Interviewer: One phenylalanine stands out on this target, a greasy residue on a strand with charged neighbors close by. The protein is a DUF6265 family protein from Flavobacterium, and the binder is a 66-residue minibinder. Here are both chains.
Target: MISRISLLSIIVACVSCQKNSKSDKELIRSSEWLLGNWEQKTTEGLLVENWTKVNDSTLNATSLFIREKDTIHKETIVLQQTGENLTYKTTIKGQNNDQPILFLSKESLENQLIFENLNNDYPQKISYSKPKENQLLTELSGVQSGKQNTEKYILAKKN
Binder, starting design: QELSPASSFYQFLLRFLPKEERQEFENEMQREYEERRNNGEDPEEIAEAMVEFFFRWMEARQQRRQ

Predicted starting complex, target first:
Amino acid sequence: MISRISLLSIIVACVSCQKNSKSDKELIRSSEWLLGNWEQKTTEGLLVENWTKVNDSTLNATSLFIREKDTIHKETIVLQQTGENLTYKTTIKGQNNDQPILFLSKESLENQLIFENLNNDYPQKISYSKPKENQLLTELSGVQSGKQNTEKYILAKKN
Amino acid sequence: QELSPASSFYQFLLRFLPKEERQEFENEMQREYEERRNNGEDPEEIAEAMVEFFFRWMEARQQRRQ
């Protein structure tokens, strides 16, 4: 009698744990529209952003600015879901002691991702959206040198 | 894509520099701009020179790190 009750208690606990883990990756799965090779030609050079899937909880990207075949700027990005949180980490060699700057998701909408760090110098807000199937809109915004600034880039999917 | 030293392209370029270096860069860029303007250079030529000034600054930074 007593051992049967103990077994039922163990089974109920295990079932509850499994239910919660099934939804843990929804934020990263809803972000997979970022995947691909994206670029924007400008008069001063080529902006390139390439998104790849690392695993079920992590996407990686590189953002490059290329001028006359030289990589002038490189930024590495890790988008990761931990529990119910989606984090955006960006790293630039030679800046912030080579340490990433962390941005937290504010709202994970099906067509839009918004990340914020109010303690960062600039940007304090990074957003991604997909206005068309083959376009990726990135927006950076915040206070820079005492002034509100917004940057917008529309990258085309590379075929 | 609009190219202007006081606009979105300037802000784009500033992100390429470490935060602690940006004030020195802005001061030197402002000095170069004022000198060229005072010399009566054409505004389009000044804009091209300011972009060139930035990339030369980046080049000098990379050589210092080597």
What meets that phenylalanine at the outset?

Designer: It is target F65, and three binder phenylalanines pack against it: F12 and F16 from helix 1, F55 from helix 3. Around that core, binder R15 pairs with target E75, binder R22 pairs with target D121, and binder Q11 lies against target N149 and E151. Keep in mind that the structures and binding effects here are a prediction model's reasonable guesses; nothing has been measured.

Interviewer: Start with the double mutant L14Q and F16M, both in helix 1. Explain how it changes binding.

Designer: L14 only grazes target Q144. F16 packs on target F65 and H73, and its backbone hydrogen-bonds to Q95. The mutant is predicted to leave binding as is, so the starting design remains the incumbent. Q14 now hydrogen-bonds to Q144, and M16 keeps every contact F16 had. One greasy side chain replacing another probably explains why little changes there.

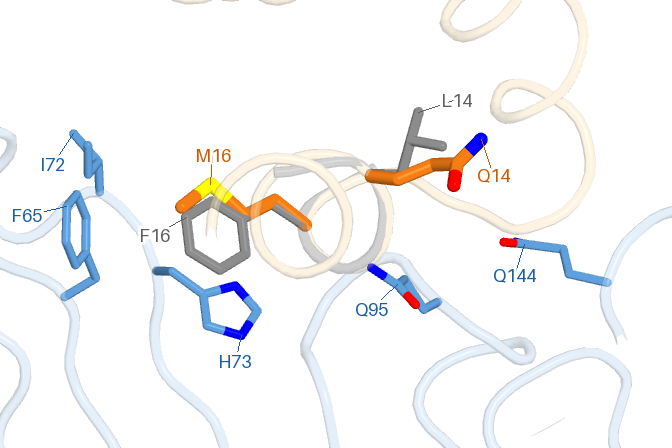
Binder mutations F16M and L14Q near target F65, H73, Q95 and Q144, with the old side chains gray, the new ones orange and the target blue. Here and below, any dashes link polar atoms that lie close in one sampled model; the text follows the consensus of the predictions, so the two can differ.

Interviewer: Next, S8Q with F16I. Does this pair disrupt the binder's association with the target?

Designer: S8, early in helix 1, just brushes target E151, while F16 has the contacts described before. No, association is predicted to be promoted, and this mutant becomes the incumbent. Q8 packs on E151 and hydrogen-bonds to the backbone of K152. I16 gives up F65 but keeps H73 and the backbone bond to Q95. Glutamine's longer polar side chain plausibly helps at the strand edge, though the pair shares the credit.

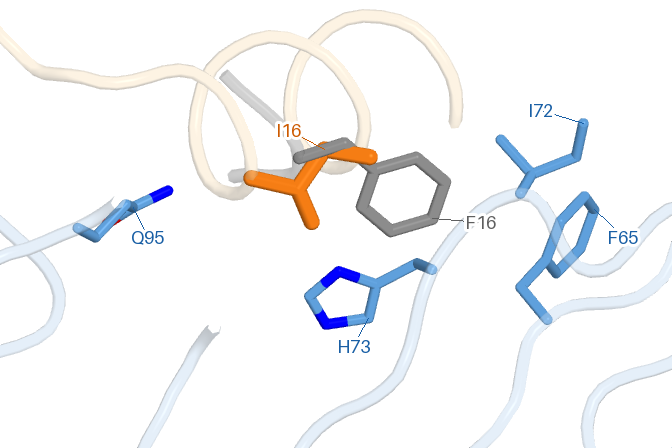
Binder mutation F16I near target F65, I72, H73 and Q95.

Interviewer: Now Q8L, together with E52R in helix 3. Would that be considered an affinity-maturing change?

Designer: Q8 has its new contacts with E151 and K152, and E52 forms a salt bridge with target R67. No, the mutant is predicted to erode affinity, and the incumbent stays. L8 packs on E151 and Y153 but loses the hydrogen bond, and R52 finds no steady partner. A positive charge put where a negative one met R67 is a likely cost, but the two mutations can't be separated.

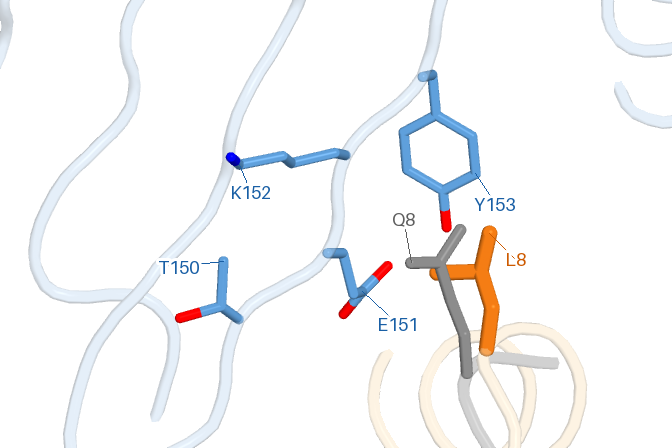
Binder mutation Q8L near target T150, E151, K152 and Y153.

Interviewer: F9Y in helix 1 and F55E in helix 3. Is this variant a stronger binder than the incumbent?

Designer: F9 packs on target E44 and F65; F55 packs on F65, R67 and I72. The mutant is predicted to be weaker and is dropped. Y9 keeps both of F9's contacts. E55 gains a salt bridge with R67 but leaves F65 and I72, and binder E52 loses its own bridge to R67. A charged side chain probably suits that greasy patch poorly, whatever it gains from R67.

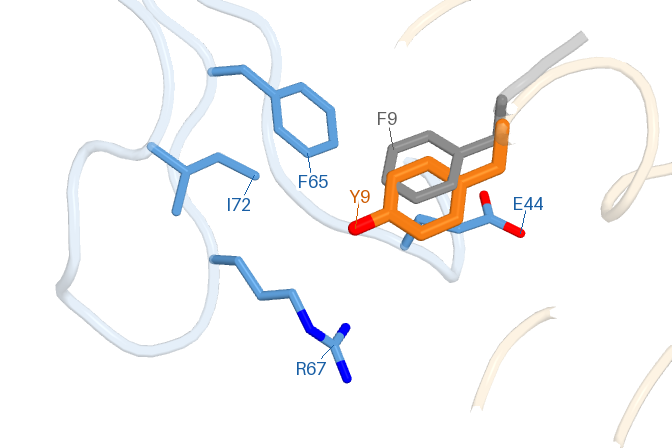
Binder mutation F9Y near target E44, F65, R67 and I72.

Interviewer: Q11L in helix 1 with E26D in helix 2. Does it outperform the incumbent?

Designer: Q11 hydrogen-bonds to target N149 and packs on N149 and E151. E26 has no steady contact. The two are predicted to perform alike, so the incumbent holds. L11 keeps the packing and loses the hydrogen bond. Elsewhere R15 and E52 lose their salt bridges to E75 and R67, while R22 and Q23 gain hydrogen bonds to the Y122 backbone and to S145. Perhaps these shifts offset one another.

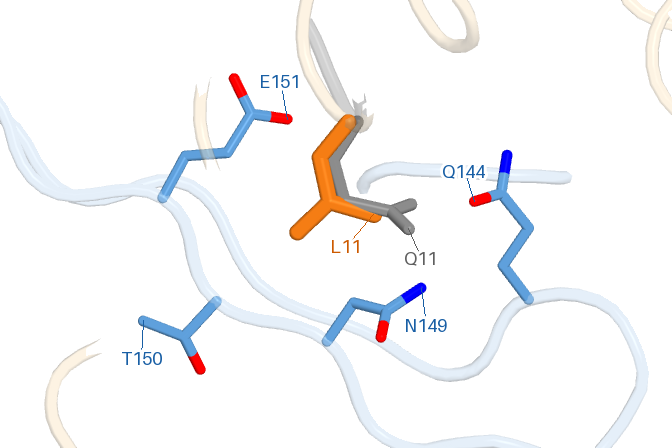
Binder mutation Q11L near target Q144, N149, T150 and E151.

Interviewer: Then F9R with R22Y. How does binding change?

Designer: F9 packs on target E44 and F65, and R22, in helix 2, forms a salt bridge with D121. The mutant is predicted to erode binding badly, and the incumbent stays. The model offers no placement reliable enough to read new contacts from. Y22 lacks the positive charge that paired with D121, and R9 puts a charge where a greasy ring met F65. Either could contribute.

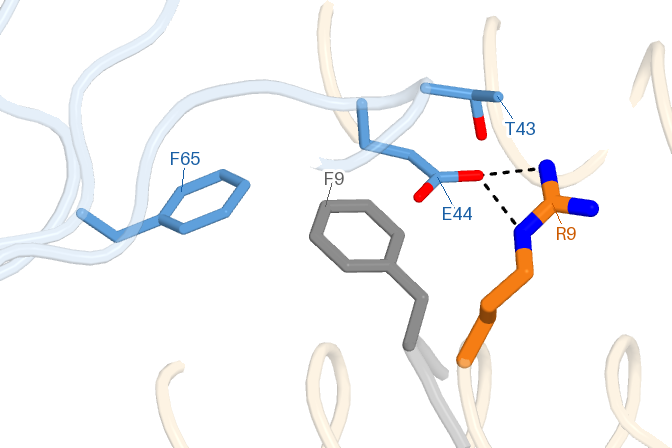
Binder mutation F9R near target T43, E44 and F65.

Interviewer: F9I with R15E, both in helix 1. Does that disrupt association?

Designer: F9 is as before. R15 now bridges to both target E75 and E151 and packs on Y122 and L140. Yes, association is predicted to be severely disrupted, and the mutant is rejected. Again the predicted pose is too uncertain to yield contacts. Reversing the charge at 15 sets glutamate facing two glutamates, so repulsion is the likeliest reason, although F9I came along with it.

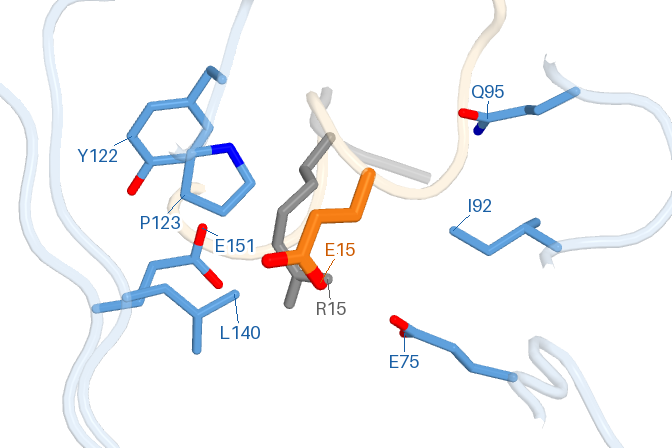
Binder mutation R15E, laid onto the earlier design's pose, near target E75, Q95, Y122, L140 and E151.

Interviewer: E28L in helix 2 and E44A in helix 3, meaning the binder's own E44. An affinity-maturing change?

Designer: Neither glutamate has a steady contact with the target. No, affinity is predicted to stay flat, and the incumbent is kept. The replacements touch nothing either. With both positions away from the interface, a small effect is unsurprising.

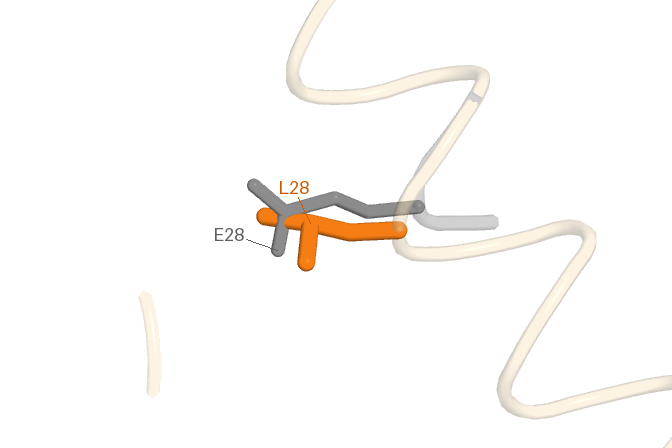
Binder mutation E28L, with no target residue close enough to be drawn.

Interviewer: F9M and V51M put methionine in helices 1 and 3. Is the double mutant stronger than the incumbent?

Designer: F9 packs on target E44 and F65, and V51 also leans on E44. The prediction says weaker, so the mutant isn't carried forward. Both methionines keep those contacts. The losses are elsewhere: Q8 leaves E151, F55 leaves I72, and the L17 backbone gives up its hydrogen bond to Q95. The contacts don't show which mutation is to blame.

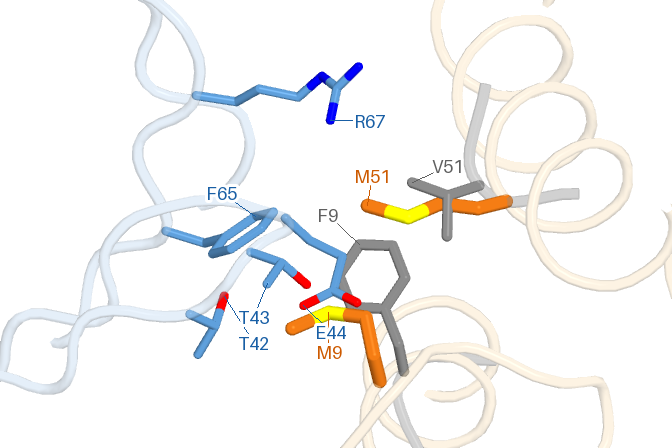
Binder mutations F9M and V51M near target T42, E44, F65 and R67.

Interviewer: Q11N with L14M, back in helix 1. Does it outperform the incumbent?

Designer: Q11 hydrogen-bonds to target N149 and packs on N149 and E151; L14 merely skims Q144. No, it is predicted to underperform, and the incumbent stands. N11 keeps the packing but trades its hydrogen bond for one to the T150 backbone. M14 is as marginal as L14, and Q8 even adds K152. Nothing in these contacts accounts for the drop.

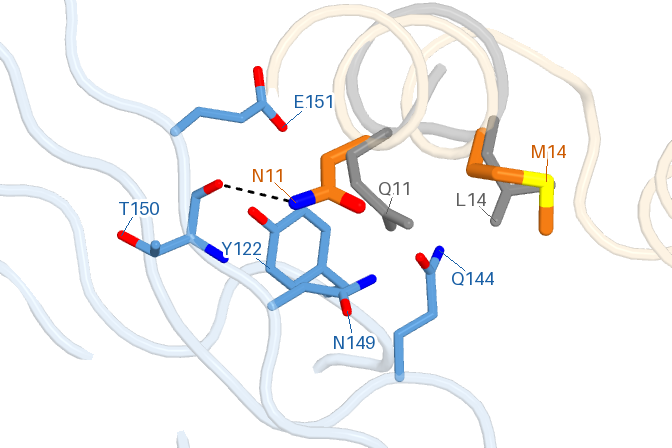
Binder mutations Q11N and L14M near target Q144, N149, T150 and E151.

Interviewer: Q11E, paired with E52R. How does this one change binding?

Designer: Q11 has the same contacts with N149 and E151, and E52 bridges to target R67. The mutant is predicted to erode binding, so it goes no further. E11 preserves Q11's contacts, while R52 has no steady one. Like charges now sit near each other, E11 by E151 and R52 on the side of R67, which may explain the loss. The pair leaves the blame shared.

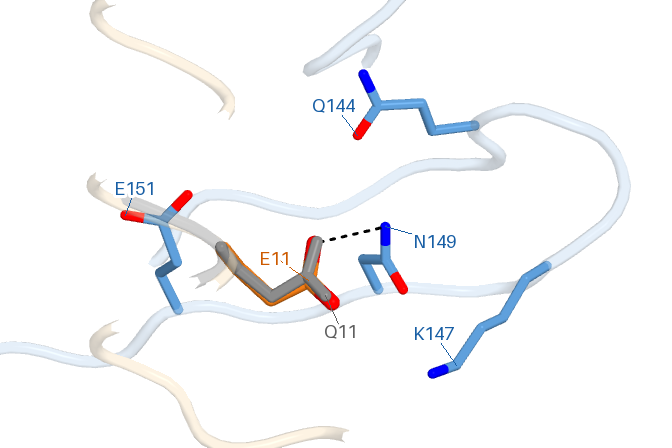
Binder mutation Q11E near target Q144, K147, N149 and E151.

Interviewer: E26D again, this time with V51M. Does that disrupt association?

Designer: E26 touches nothing steadily, and V51 packs on target E44. No, association is predicted to be promoted, and this mutant is the new incumbent. M51 moves to R67, while F55 keeps only I72 and E52 loses its salt bridge. R22 and Q23 gain the bonds to the Y122 backbone and S145 that also came with E26D earlier, when binding was flat. Methionine's longer greasy chain may help at 51, but E26D isn't ruled out.

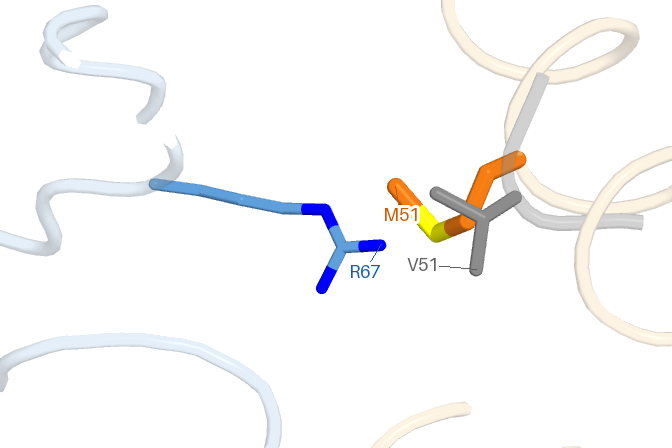
Binder mutation V51M near target R67, with the old binder laid onto the new pose.

Interviewer: F12H and F55Y, two aromatic positions at once. Would that mature affinity?

Designer: F12, in the middle of helix 1, packs on target F65 and H73; F55 packs on I72. No, the mutant is predicted to erode affinity heavily, and the incumbent remains. No dependable pose comes back, so the new contacts are unknown. Both replacements are more polar than phenylalanine, a plausible handicap against F65 and I72.

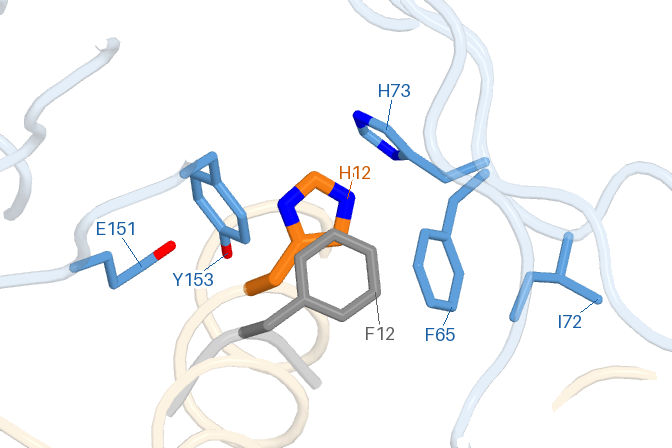
Binder mutation F12H near target F65, I72, H73 and Y153.

Interviewer: F9M returns, now with D42T in a loop. Stronger than the incumbent?

Designer: F9 still packs on target E44 and F65, and D42 has no steady contact. The prediction calls them equivalent, so the incumbent is unchanged. M9 keeps both contacts and adds target T42; T42 of the binder touches nothing. F12 swaps H73 for L47, and Q11 loses its bond to N149. Methionine is greasy too, which probably lets it stand in for phenylalanine here.

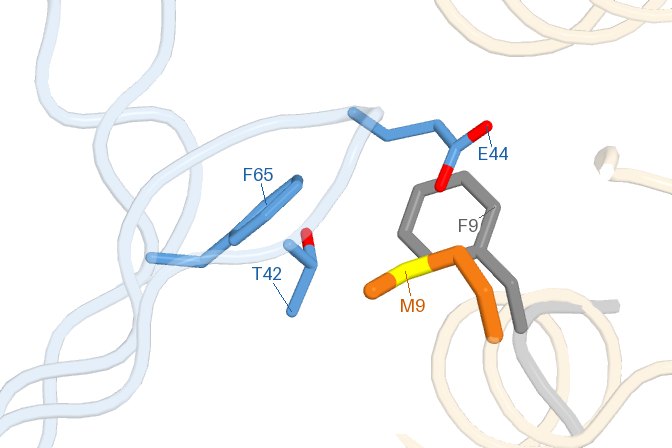
Binder mutation F9M near target T42, E44 and F65.

Interviewer: P18G, in the loop after helix 1, with R22T. Does it outperform the incumbent?

Designer: P18 packs on target Q95. R22 pairs with D121 and hydrogen-bonds to the Y122 backbone. No, it is predicted to underperform by a wide margin and is discarded. G18 scarcely reaches Q95, and T22 has no steady contact. Losing the positive charge opposite D121 is a likely factor, but P18G may contribute.

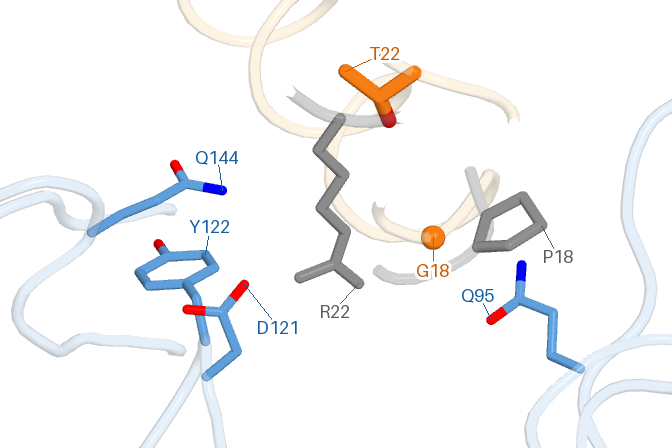
Binder mutations R22T and P18G near target Q95, D121, Y122 and Q144.

Interviewer: F12Y with L14F. What happens to binding, briefly?

Designer: F12 packs on target F65 and H73, and L14 now packs on Q144. Binding is predicted to erode sharply, so the incumbent stays. Y12 actually touches L47, F65 and Y153, and F14 keeps Q144. Yet Q8 leaves E151, and R22 and Q23 lose their bonds to Y122 and S145. Tyrosine's added polar group may sit badly in a greasy spot, though the bulkier F14 could matter as well.

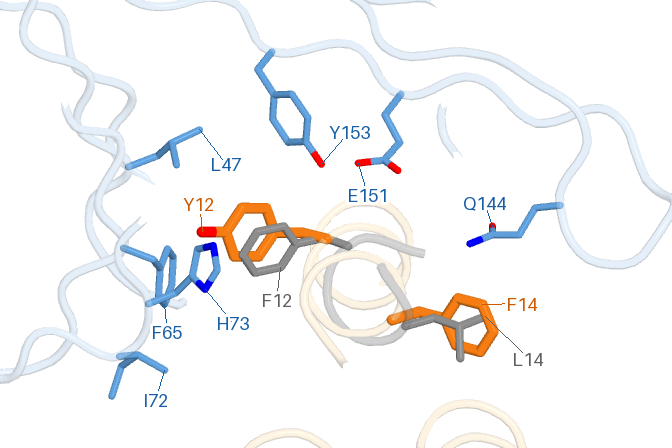
Binder mutations F12Y and L14F near target L47, F65, H73, Q144 and Y153.

Interviewer: F9M with F55L. Does the pair disrupt association?

Designer: F9 packs on target E44 and F65, F55 on I72. No, association is predicted to be promoted, and the mutant takes over as the incumbent. M9 holds E44 and F65 and adds T42, and L55 stays on I72. Both remain greasy, which fits those neighbors. F9M was flat beside D42T, which hints that F55L matters, but doesn't prove it.

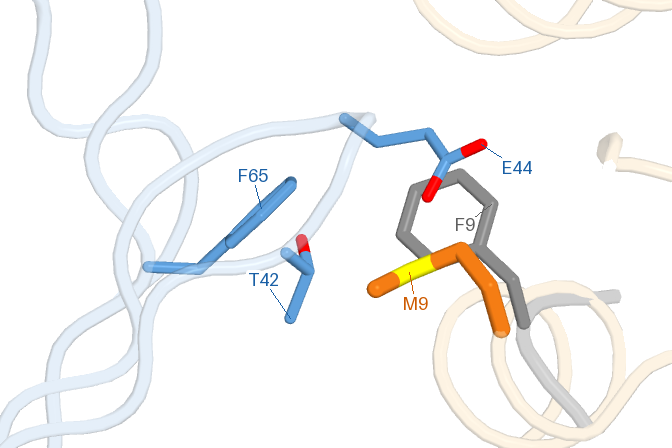
Binder mutation F9M near target T42, E44 and F65.

Interviewer: E2N near the start of the chain, and A49G in helix 3. Affinity-maturing?

Designer: E2 grazes target E44, and A49 has no steady contact. No, the mutant is predicted to erode affinity severely, and it isn't kept. Neither new residue touches the target, and Q8 loses K152 and Y153. The direct contacts are too slight to explain so large a drop. Glycine tends to loosen helices, so A49G is a suspect, no more.

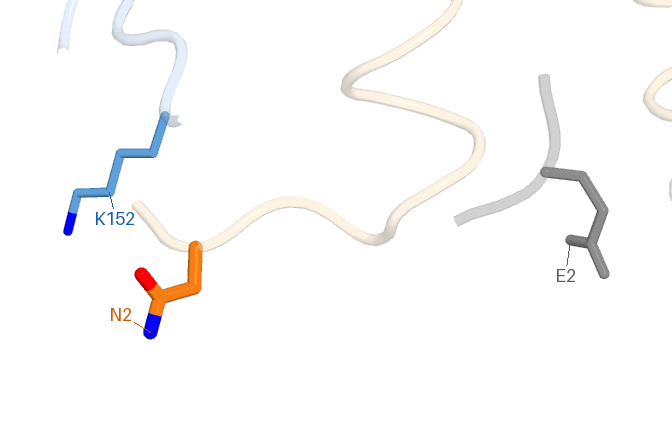
Binder mutation E2N near target K152, with the old binder laid onto the new pose.

Interviewer: Q11L once more, with E48H in helix 3. Is it stronger than the incumbent?

Designer: Q11 now packs only on target E151, and E48 has no steady contact. The two are predicted to be equivalent, so the incumbent is retained. L11 packs on N149 and E151, and H48 packs on and hydrogen-bonds to target E44. Against that, Q8 loses E151 and K152, and M9 loses T42. Those gains and losses may roughly cancel.

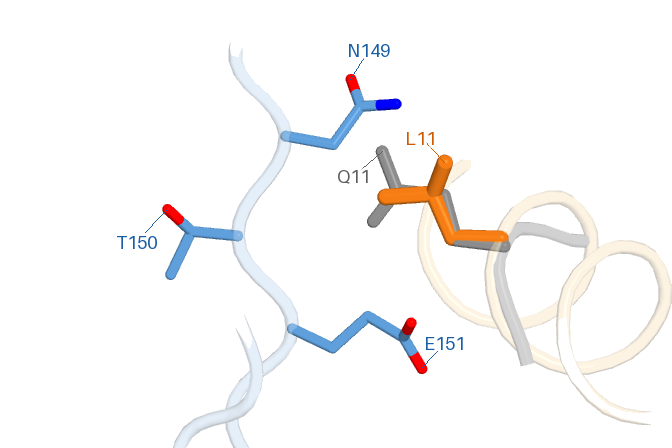
Binder mutation Q11L near target N149, T150 and E151.

Interviewer: Which design comes out on top overall?

Designer: The F9M and F55L mutant, which also carries S8Q, F16I, E26D and V51M. It is predicted to bind far better than the starting design.
Final design: QELSPASQMYQFLLRILPKEERQEFDNEMQREYEERRNNGEDPEEIAEAMMEFFLRWMEARQQRRQ

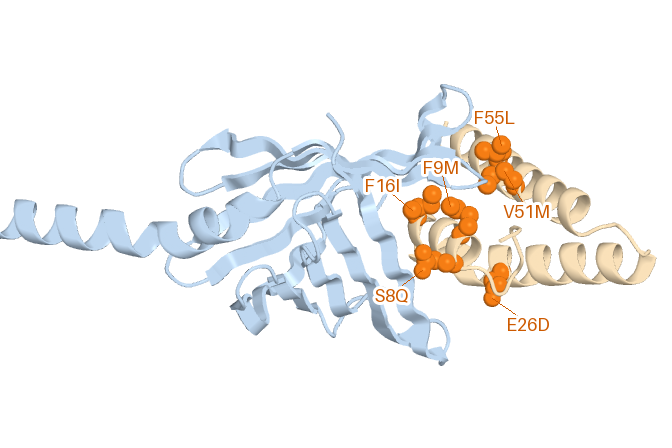
The whole final complex, with the target pale blue, the binder pale orange and the side chains that differ from the start as orange spheres.

Interviewer: So what does this target want from a binder?

Designer: The predictions favor a greasy center with charges matched around it. At 12, phenylalanine on L47 and F65 is the one to keep, since histidine and tyrosine both came with large losses. At 55, leucine on I72 looks best; glutamate and tyrosine accompanied declines. Isoleucine suits 16, and methionine suits 9 and 51, though methionine at 9 depends on what accompanies it.

Around the rim, the model favors arginine at 15, facing E151, and at 22, facing D121. Every mutant that removed either one fell far behind, always with a second mutation present. Glutamine at 8 reaches the K152 backbone. Position 11 is more forgiving: leucine was neutral twice, while asparagine and glutamate appeared in weaker pairs.

What to avoid, then, is acid facing E75 and E151, arginine at 52 near R67, and polar groups against F65 and I72. I'd also be wary of glycine at 18 or 49, though neither was tested alone.